# Fitting a nanobody to a GntR-type helix-turn-helix domain

The surface this nanobody covers is built from a pair of helices, the short loop between them and a stretch near the target's N-terminus. It mixes exposed hydrophobic side chains with hydroxyl groups and positive charges. The target is an HTH gntR-type domain-containing protein from Eubacteriales, and the sequence shown may be just one domain of it. Every structure and outcome here is a computed prediction, with no lab measurement behind it.

Target sequence: MNIILDTESNISIYEQIVKSIKNSIIQEEIMPGDLLPSIRSLARDLQISVITTKRAYEELEKEGLIYSVQGKGFYVKEPNRQKLREEQLKDFENNFESLINEGKKLELTLEDMQDILKTLYEGR

Starting nanobody: QVQLQESGGGLVQAGGSLRLSCAASGNTSSIYDMGWYRQAPGKEREFVAGIFKTIADYADSVKGRFTISRDNAKNTVYLQMNSLKPEDTAVYYCAAILDDSDDPYWGQGTQVTVSS

Predicted complex (target, then binder):
């Protein structure tokens, strides 16, 4: 699990941590039952506030992605795969819309964009 | 043992500004980081801002309007609150995280009231 923070982003630091851990779970880089770093260990590794890191773990627990075990720490929980897939598709659609808008600024027509999409999809 | 003393609260019109201060005293060498929480009537205490060294983080509802800063030499943390809204009305609590626990030590709180 590798977390890279952008302190100049519009996205709050705790939200960046949440998204990074969520992505690690989705990509199966960490598995259900895996032990996460302690709040303090992660805060020290990232050189950020324990308050921020604690907030991130609380949000992940609220979303049902991790759970706490007293005296042991936080563990990865089996995710709701249907909900995660729906979220991934929504994110894909948002990114795709952004690219379409950029294409319109370059004065690409629908036909131009369809040709590009077919070429990229079939050619990889 | 650490003591936290908040100051700077009060009554202000919507769109106004306030600056909160929290001075830490006692065994301040045990403080890892500091931050601010708030509690509106009938609601749970919620995160507002946290700071470690120069890296700050904010709740979405205050980002862009509030700024947290810390004077390590004085063991004091500040919260500059701009563009205040009636929904910012709450008791604001200073929080400190000590080396021996992830649970915050709390100050006594300072009331901020924003009238429309």
């Amino acid at each position: 699990m590798n977390i890279i923070l952008d302190t100049e982003s519009n996205i709050s630091i705790y939200e960046q941590i949440v998204k990074s851990i969520k992505n690690s779970i989705i990509q199966e880089e960490i598995m259900p039952g895996d032990l996460l770093p302690s709040i303090r260990s992660l805060a020290r590794d990232l050189q950020i506030s324990v308050i921020t890191t604690k907030r991130a773990y609380e949000e992940l627990e609220k979303e049902g992605l991790i759970y706490s075990v007293q005296g042991k720490g936080f563990y990865v929980k089996e995710p709701n795969r249907q909900k995660l897939r729906e979220e991934q598709l929504k994110d894909f659609e948002n990114n795709f819309e952004s690219l379409i808008n950029e294409g319109k600024k370059l004065e690409l027509t629908l036909e131009d964009m369809q040709d590009i999409l077919k070429t990229l999809y079939e050619g990889r | 043992q650490v003591q936290l003393q908040e100051s700077g609260g009060g009554l202000v019109q919507a769109g106004g500004s306030l600056r909160l201060s929290c001075a830490a005293s006692g065994n301040t060498s045990s403080i890892y980081d500091m931050g601010w929480y708030r509690q509106a009537p009938g609601k749970e205490r919620e995160f507002v801002a946290g700071i470690f060294k120069t890296i700050a983080d904010y709740a979405d509802s205050v980002k862009g309007r509030f700024t947290i800063s810390r004077d390590n030499a004085k063991n004091t943390v500040y919260l500059q609150m701009n563009s205040l809204k009636p929904e910012d009305t709450a008791v604001y609590y200073c929080a400190a995280i000590l080396d021996d626990s992830d649970d915050p030590y709390w100050g006594q709180g300072t009331q901020v009231t924003v009238s429309s």

Residues are numbered sequentially along each chain, without an antibody numbering scheme. Each design makes one substitution in the parent sequence, meaning the best binder so far.

## CDR3 and the target's Arg40

How does Ser101Gly alter the way the binder recognises the target? Predicted recognition is essentially unchanged, so the parent sequence stays. This CDR3 residue hydrogen-bonds to the target's Arg40 through its backbone, which glycine does too. Elsewhere, the binder's Asp33 gains contact with target Ile51 and its Asp99 with Arg40, while its Asp103 loses a salt bridge to target Lys54.

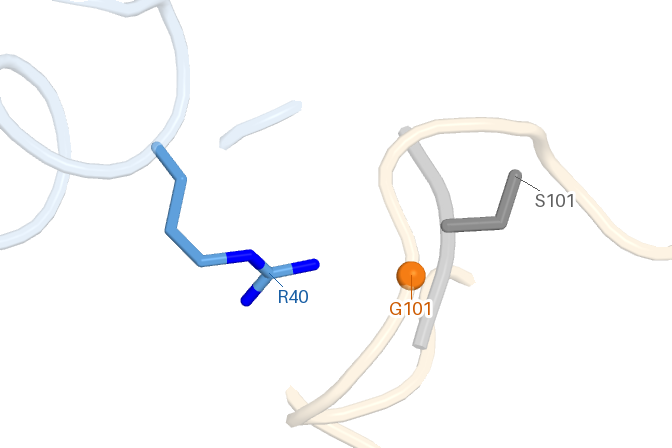
Ser101Gly beside the target's Arg40, with the old side chain in gray, the new one in orange and target residues in blue. These views use one predicted model apiece and draw its polar contacts as dashes; some don't hold up in repeat predictions, and the text doesn't count them.

What is the net effect on binding of Leu98Thr? No net effect is predicted, and leucine stays. Here too, the binder holds the target's Arg40 with a backbone hydrogen bond that survives the swap, which probably explains the tolerance. The binder again gains contact with Ile51 and loses the salt bridge to Lys54.

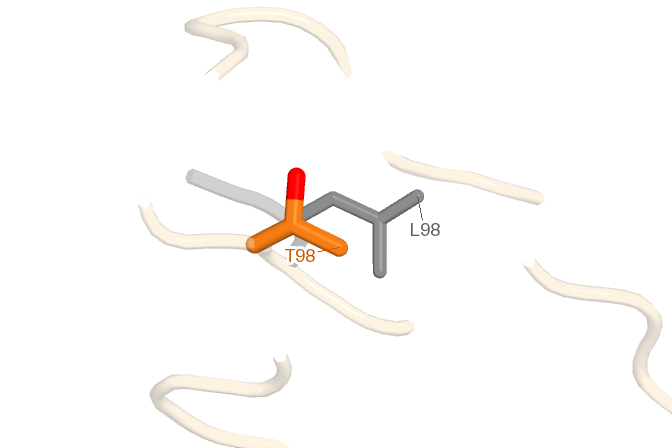
Leu98Thr, with no target residue close enough to be drawn.

## CDR2 and the target's Gln47 loop

Might the Ile55Leu variant bind the target more poorly? No; predicted binding is similar, and isoleucine is kept. Either side chain at this CDR2 position rests against the target's Thr7, as might be expected of isomers. Small gains around the binder's Tyr32 and Asp33 come with lost packing between its Asp57 and target Ser12.

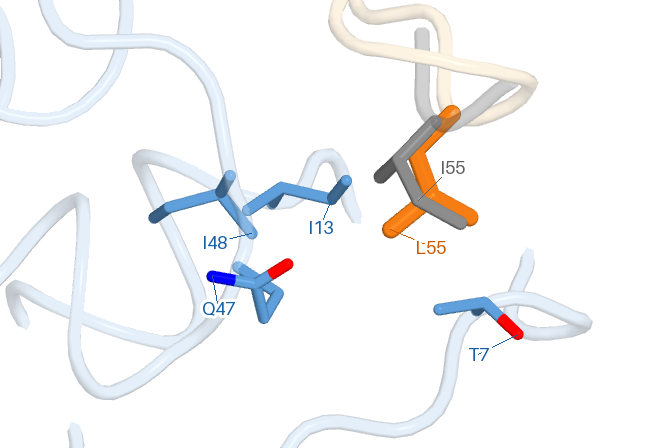
Ile55Leu with the target's Thr7, Ile13, Gln47 and Ile48.

If Phe52Gly were the only difference from the parent sequence, would binding remain the same? No, it is predicted to increase, and this design becomes the parent sequence. The binder's phenylalanine lies against target Gln47, Ile48 and Ser49, whereas glycine hardly reaches them.

The new contacts come from its neighbours. The binder's Lys53 and Thr54 now form backbone-to-backbone hydrogen bonds with Gln47, and Thr54 also bonds to it through its side chain. Lys53 gives up its earlier bond to Gln47, and the binder's Tyr32 and Asp33 lose some contact. The ring may have been keeping CDR2 from settling against the target's loop.

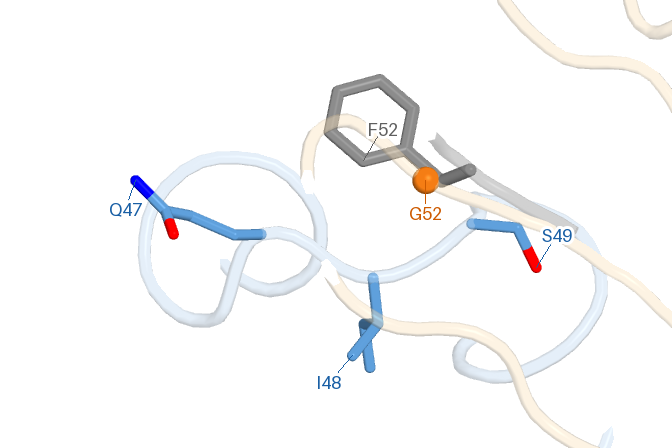
Phe52Gly with the target's Gln47, Ile48 and Ser49.

## CDR1, CDR3 and the patch at target Val50 and Ile51

How does Gly35Arg alter recognition? Predicted recognition worsens sharply, and the substitution is dropped. The binder's Gly35, in CDR1, only grazes the target's Ile51, and with arginine there is no reliable model of the complex. A long, charged side chain probably cannot fit beside this hydrophobic residue.

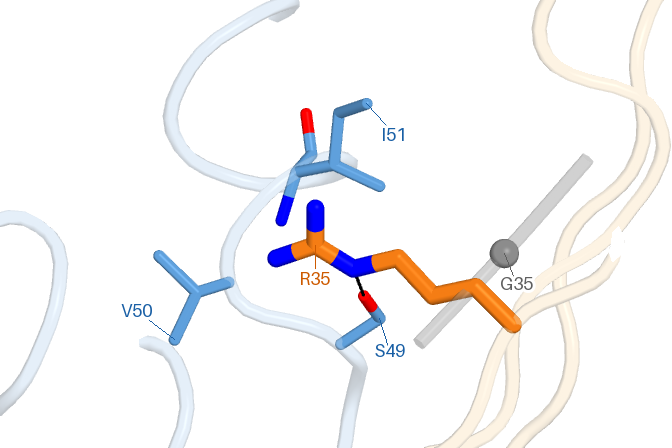
Gly35Arg with the target's Ser49, Val50 and Ile51.

What does Asp100Ser do to binding overall? The prediction shows no net effect, so aspartate stays. This CDR3 residue merely brushes the target's Arg40, and serine makes no consistent contact. Despite the opposite charges, the aspartate seems to contribute little.

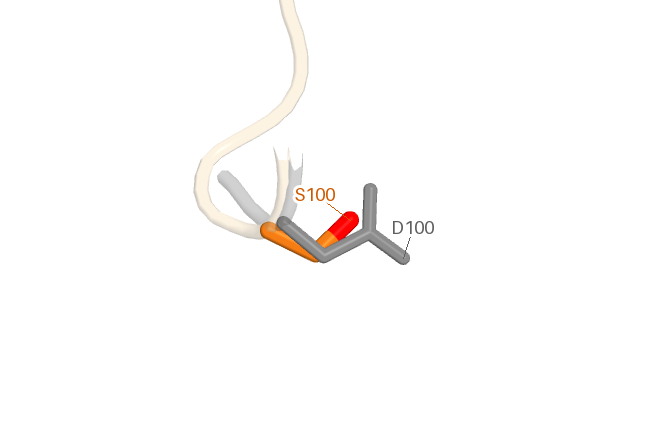
Asp100Ser, with no target residue near enough to show.

Should we expect Ile97Asp to bind more poorly? Yes, much poorer binding is predicted, and isoleucine remains. In the parent sequence, this CDR3 side chain sits against the target's Val50 and Ile51. With aspartate, the binder has no convincing placement. The substitution removes a shaped hydrophobic surface and probably brings a charge where it is costly to bury.

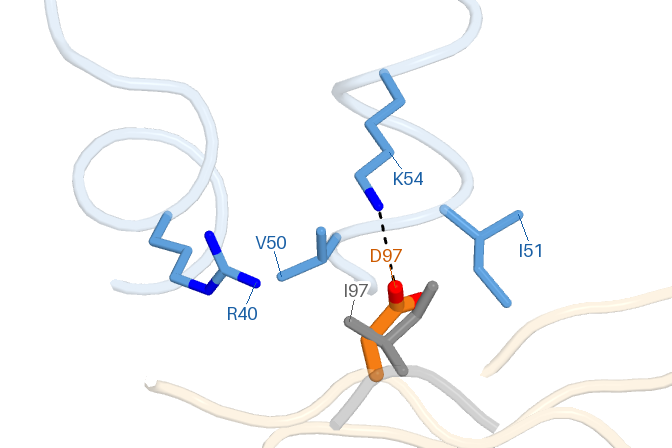
Ile97Asp with the target's Arg40, Val50, Ile51 and Lys54.

With Ile31Arg as the only change, would binding stay the same? No, it is predicted to fall steeply, and the design is set aside. Neither residue at this CDR1 position touches the target consistently, so direct contacts do not explain the result. However, the binder's Tyr32 leaves target Val50, and its Lys53 and Thr54 loosen their hold on target Gln47. Ile31 may help support the binder's own loops.

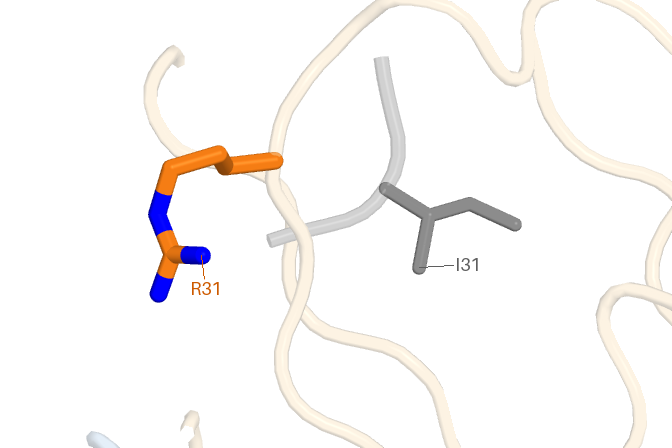
Ile31Arg, with the old binder laid onto the new pose and no target residue close enough to be drawn.

How does Ile97Leu change the way the target is recognised? Predicted recognition is far worse, so isoleucine again stays. The parent sequence packs this residue on the target's Val50 and Ile51, while the leucine variant yields no dependable complex. Since leucine is equally hydrophobic, this position seems to need isoleucine's shape, with its branch next to the backbone.

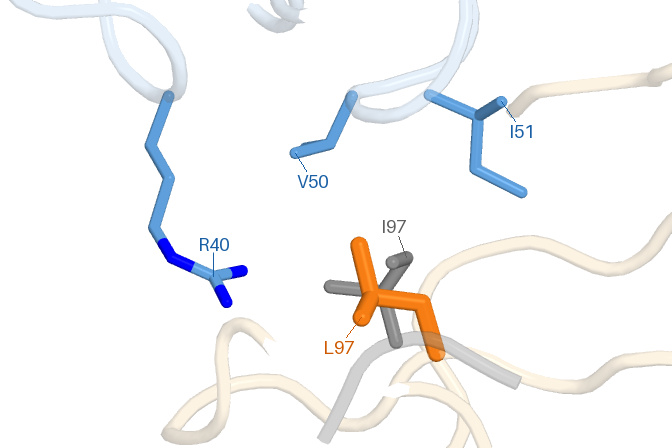
Ile97Leu with the target's Arg40, Val50 and Ile51.

## CDR2 along target residues 47 to 52

What is the net effect of Thr54Ile? A net loss in binding is predicted, and threonine is kept. Isoleucine preserves the packing and backbone bond with the target's Gln47, but it has no hydroxyl for the side-chain hydrogen bond. The binder's Lys53 also loses its backbone bond to Gln47. The hydroxyl likely helps hold this turn in place.

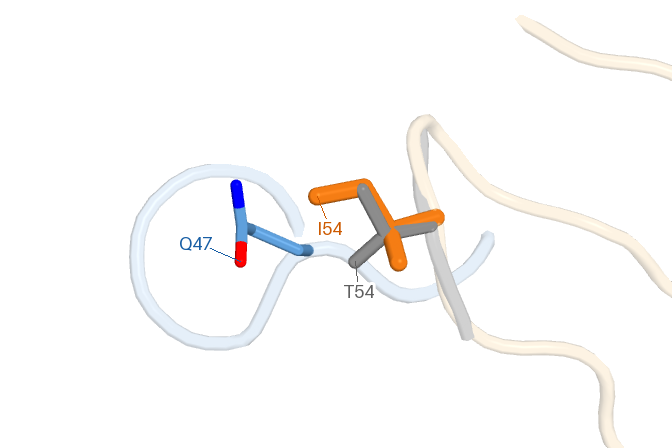
Thr54Ile beside the target's Gln47.

Might Gly52Asn weaken binding? Yes, poorer binding is expected, and glycine stays. Where glycine makes only glancing contact, asparagine hydrogen-bonds to the backbone of target Gln47 and packs on Ile48 and Ser49. The binder gains some packing elsewhere too, but its Lys53 and Thr54 lose their hydrogen bonds to Gln47. As with phenylalanine, a side chain here appears to displace more useful interactions than it supplies.

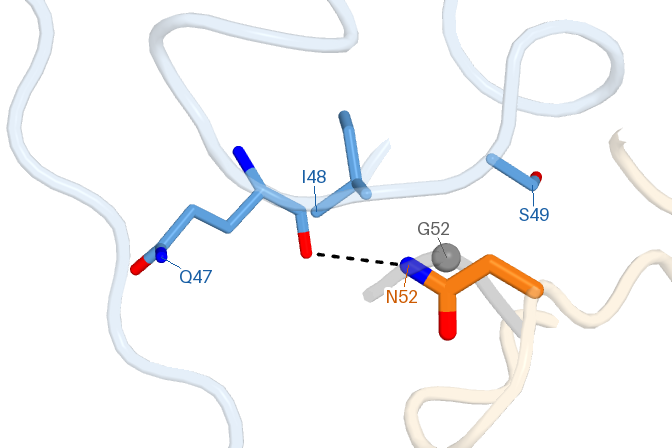
Gly52Asn with the target's Gln47, Ile48 and Ser49.

If Gly50Asp were the sole difference, would binding be unchanged? No, it is predicted to increase, and the substitution joins Phe52Gly in the parent sequence. Glycine at this CDR2 position scarcely meets the target's Ser49. Aspartate hydrogen-bonds to Ser49 and to both the side chain and backbone of target Thr52, while packing on Ser49 and Ile51.

These residues lie at the start of a helix, where free backbone NH groups and nearby hydroxyls suit a carboxylate. That fit apparently outweighs the loss of a salt bridge between the binder's Asp57 and target Arg55.

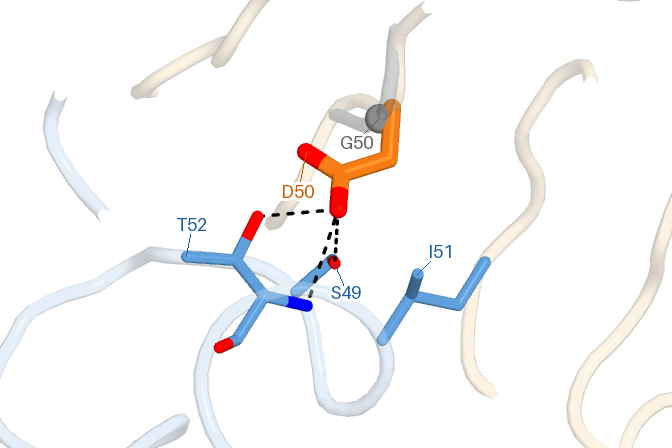
Gly50Asp with the target's Ser49, Ile51 and Thr52.

## CDR1 near the target's Val50 and Ile51

How does Tyr32Ile affect recognition? Predicted recognition is about the same, and tyrosine is retained. The binder's tyrosine lies against target Val50, while isoleucine only skims Val50 and Arg40. The ring's packing therefore looks dispensable.

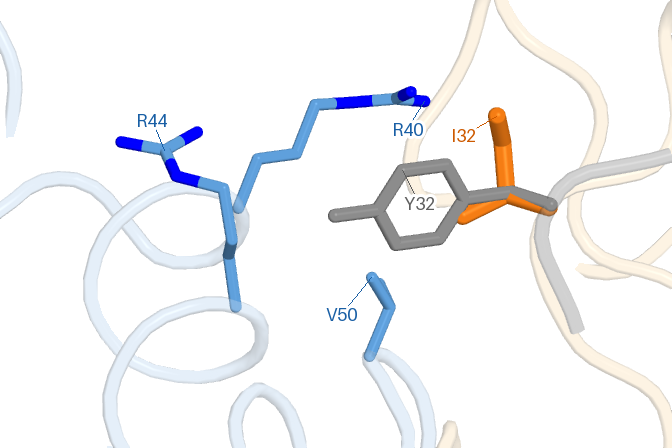
Tyr32Ile with the target's Arg40, Arg44 and Val50.

What is the overall effect of Met34Arg on binding? A net gain is predicted, so Arg34 enters the parent sequence alongside Asp50 and Gly52. Both methionine and arginine at this CDR1 position make only marginal contact with the target's Ile51, and nothing else at the interface visibly changes. The contacts do not explain this gain.

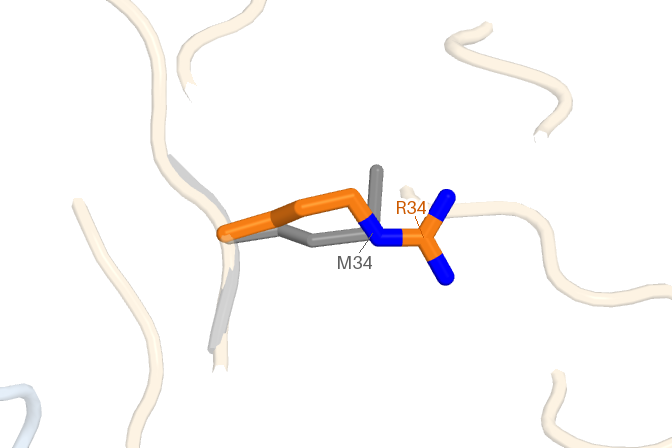
Met34Arg, with no target residue close enough to appear.

## CDR2 beside the target's Thr52 and Ile48

Might the Asp50Glu variant bind more poorly? Yes, far poorer binding is expected, and aspartate stays. In the parent sequence, the binder's Asp50 packs on target Ser49 and Ile51 and hydrogen-bonds to Thr52. Glutamate has the same charge, yet leaves the binder without a trustworthy position on the target. Its extra methylene probably makes it too long for the space.

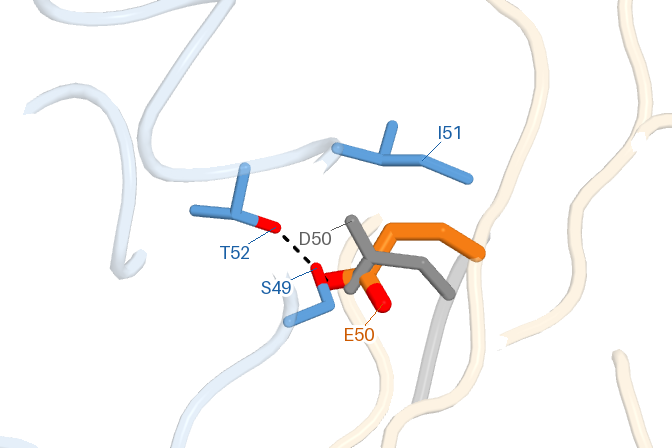
Asp50Glu with the target's Ser49, Ile51 and Thr52.

If Ile55Leu were the only change to the current parent sequence, would binding remain the same? Yes, predicted binding is about the same, and isoleucine is kept. The binder's Ile55 now packs on target Thr7, Ile13 and Ile48 and makes a backbone-to-backbone bond with Gln47. Leucine reproduces all of this, suggesting a pocket that accepts either shape.

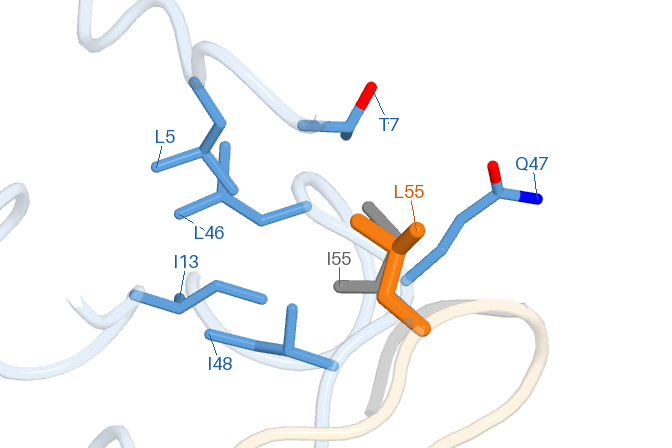
Ile55Leu with the target's Leu5, Thr7, Ile13, Leu46, Gln47 and Ile48.

## What this target wants from a binder

The best design is Met34Arg/Gly50Asp/Phe52Gly. It is predicted to bind far better than the starting nanobody, and its interface is modelled with confidence.

Final sequence: QVQLQESGGGLVQAGGSLRLSCAASGNTSSIYDRGWYRQAPGKEREFVADIGKTIADYADSVKGRFTISRDNAKNTVYLQMNSLKPEDTAVYYCAAILDDSDDPYWGQGTQVTVSS

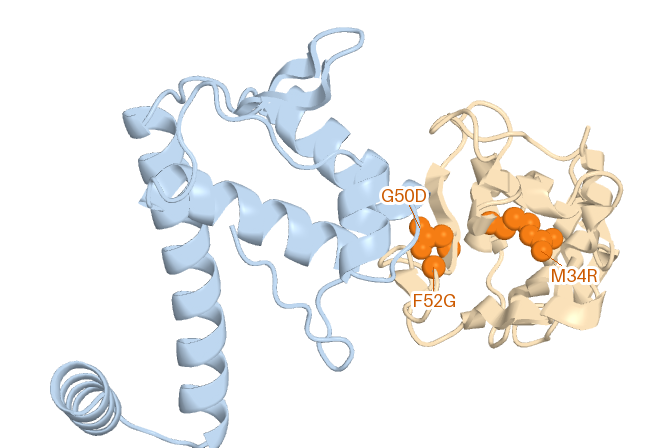
The whole final complex, with the target in pale blue, the binder in pale orange and the side chains that differ from the start as orange spheres.

The predictions favor a close fit around target residues 47 to 52. At the Gln47 loop, they favor glycine at binder position 52, which lets the neighbouring backbone pair with the target, and threonine's hydroxyl at 54. Target Thr52 is best met by the short carboxylate of the binder's Asp50. The hydrophobic Val50 and Ile51 are best met by isoleucine at binder position 97, with the framework's Tyr37 and Phe47 also covering Ile51. Arginine is favored at binder position 34, for reasons that remain unclear.

Further out, CDR3 holds target Arg40 through backbone bonds and a salt bridge from Asp102, while the binder's Asp57 bonds to the backbone of target Ile13 and Tyr14, though neither aspartate is varied here. Binder positions 32, 55, 98, 100 and 101 tolerate the substitutions tried.

The predictions argue against arginine at binder positions 31 and 35, phenylalanine or asparagine at 52, isoleucine at 54 and aspartate at 97. Even the conservative Ile97Leu and Asp50Glu fare badly, which suggests that shape and length matter as much as chemistry at the centre of this site.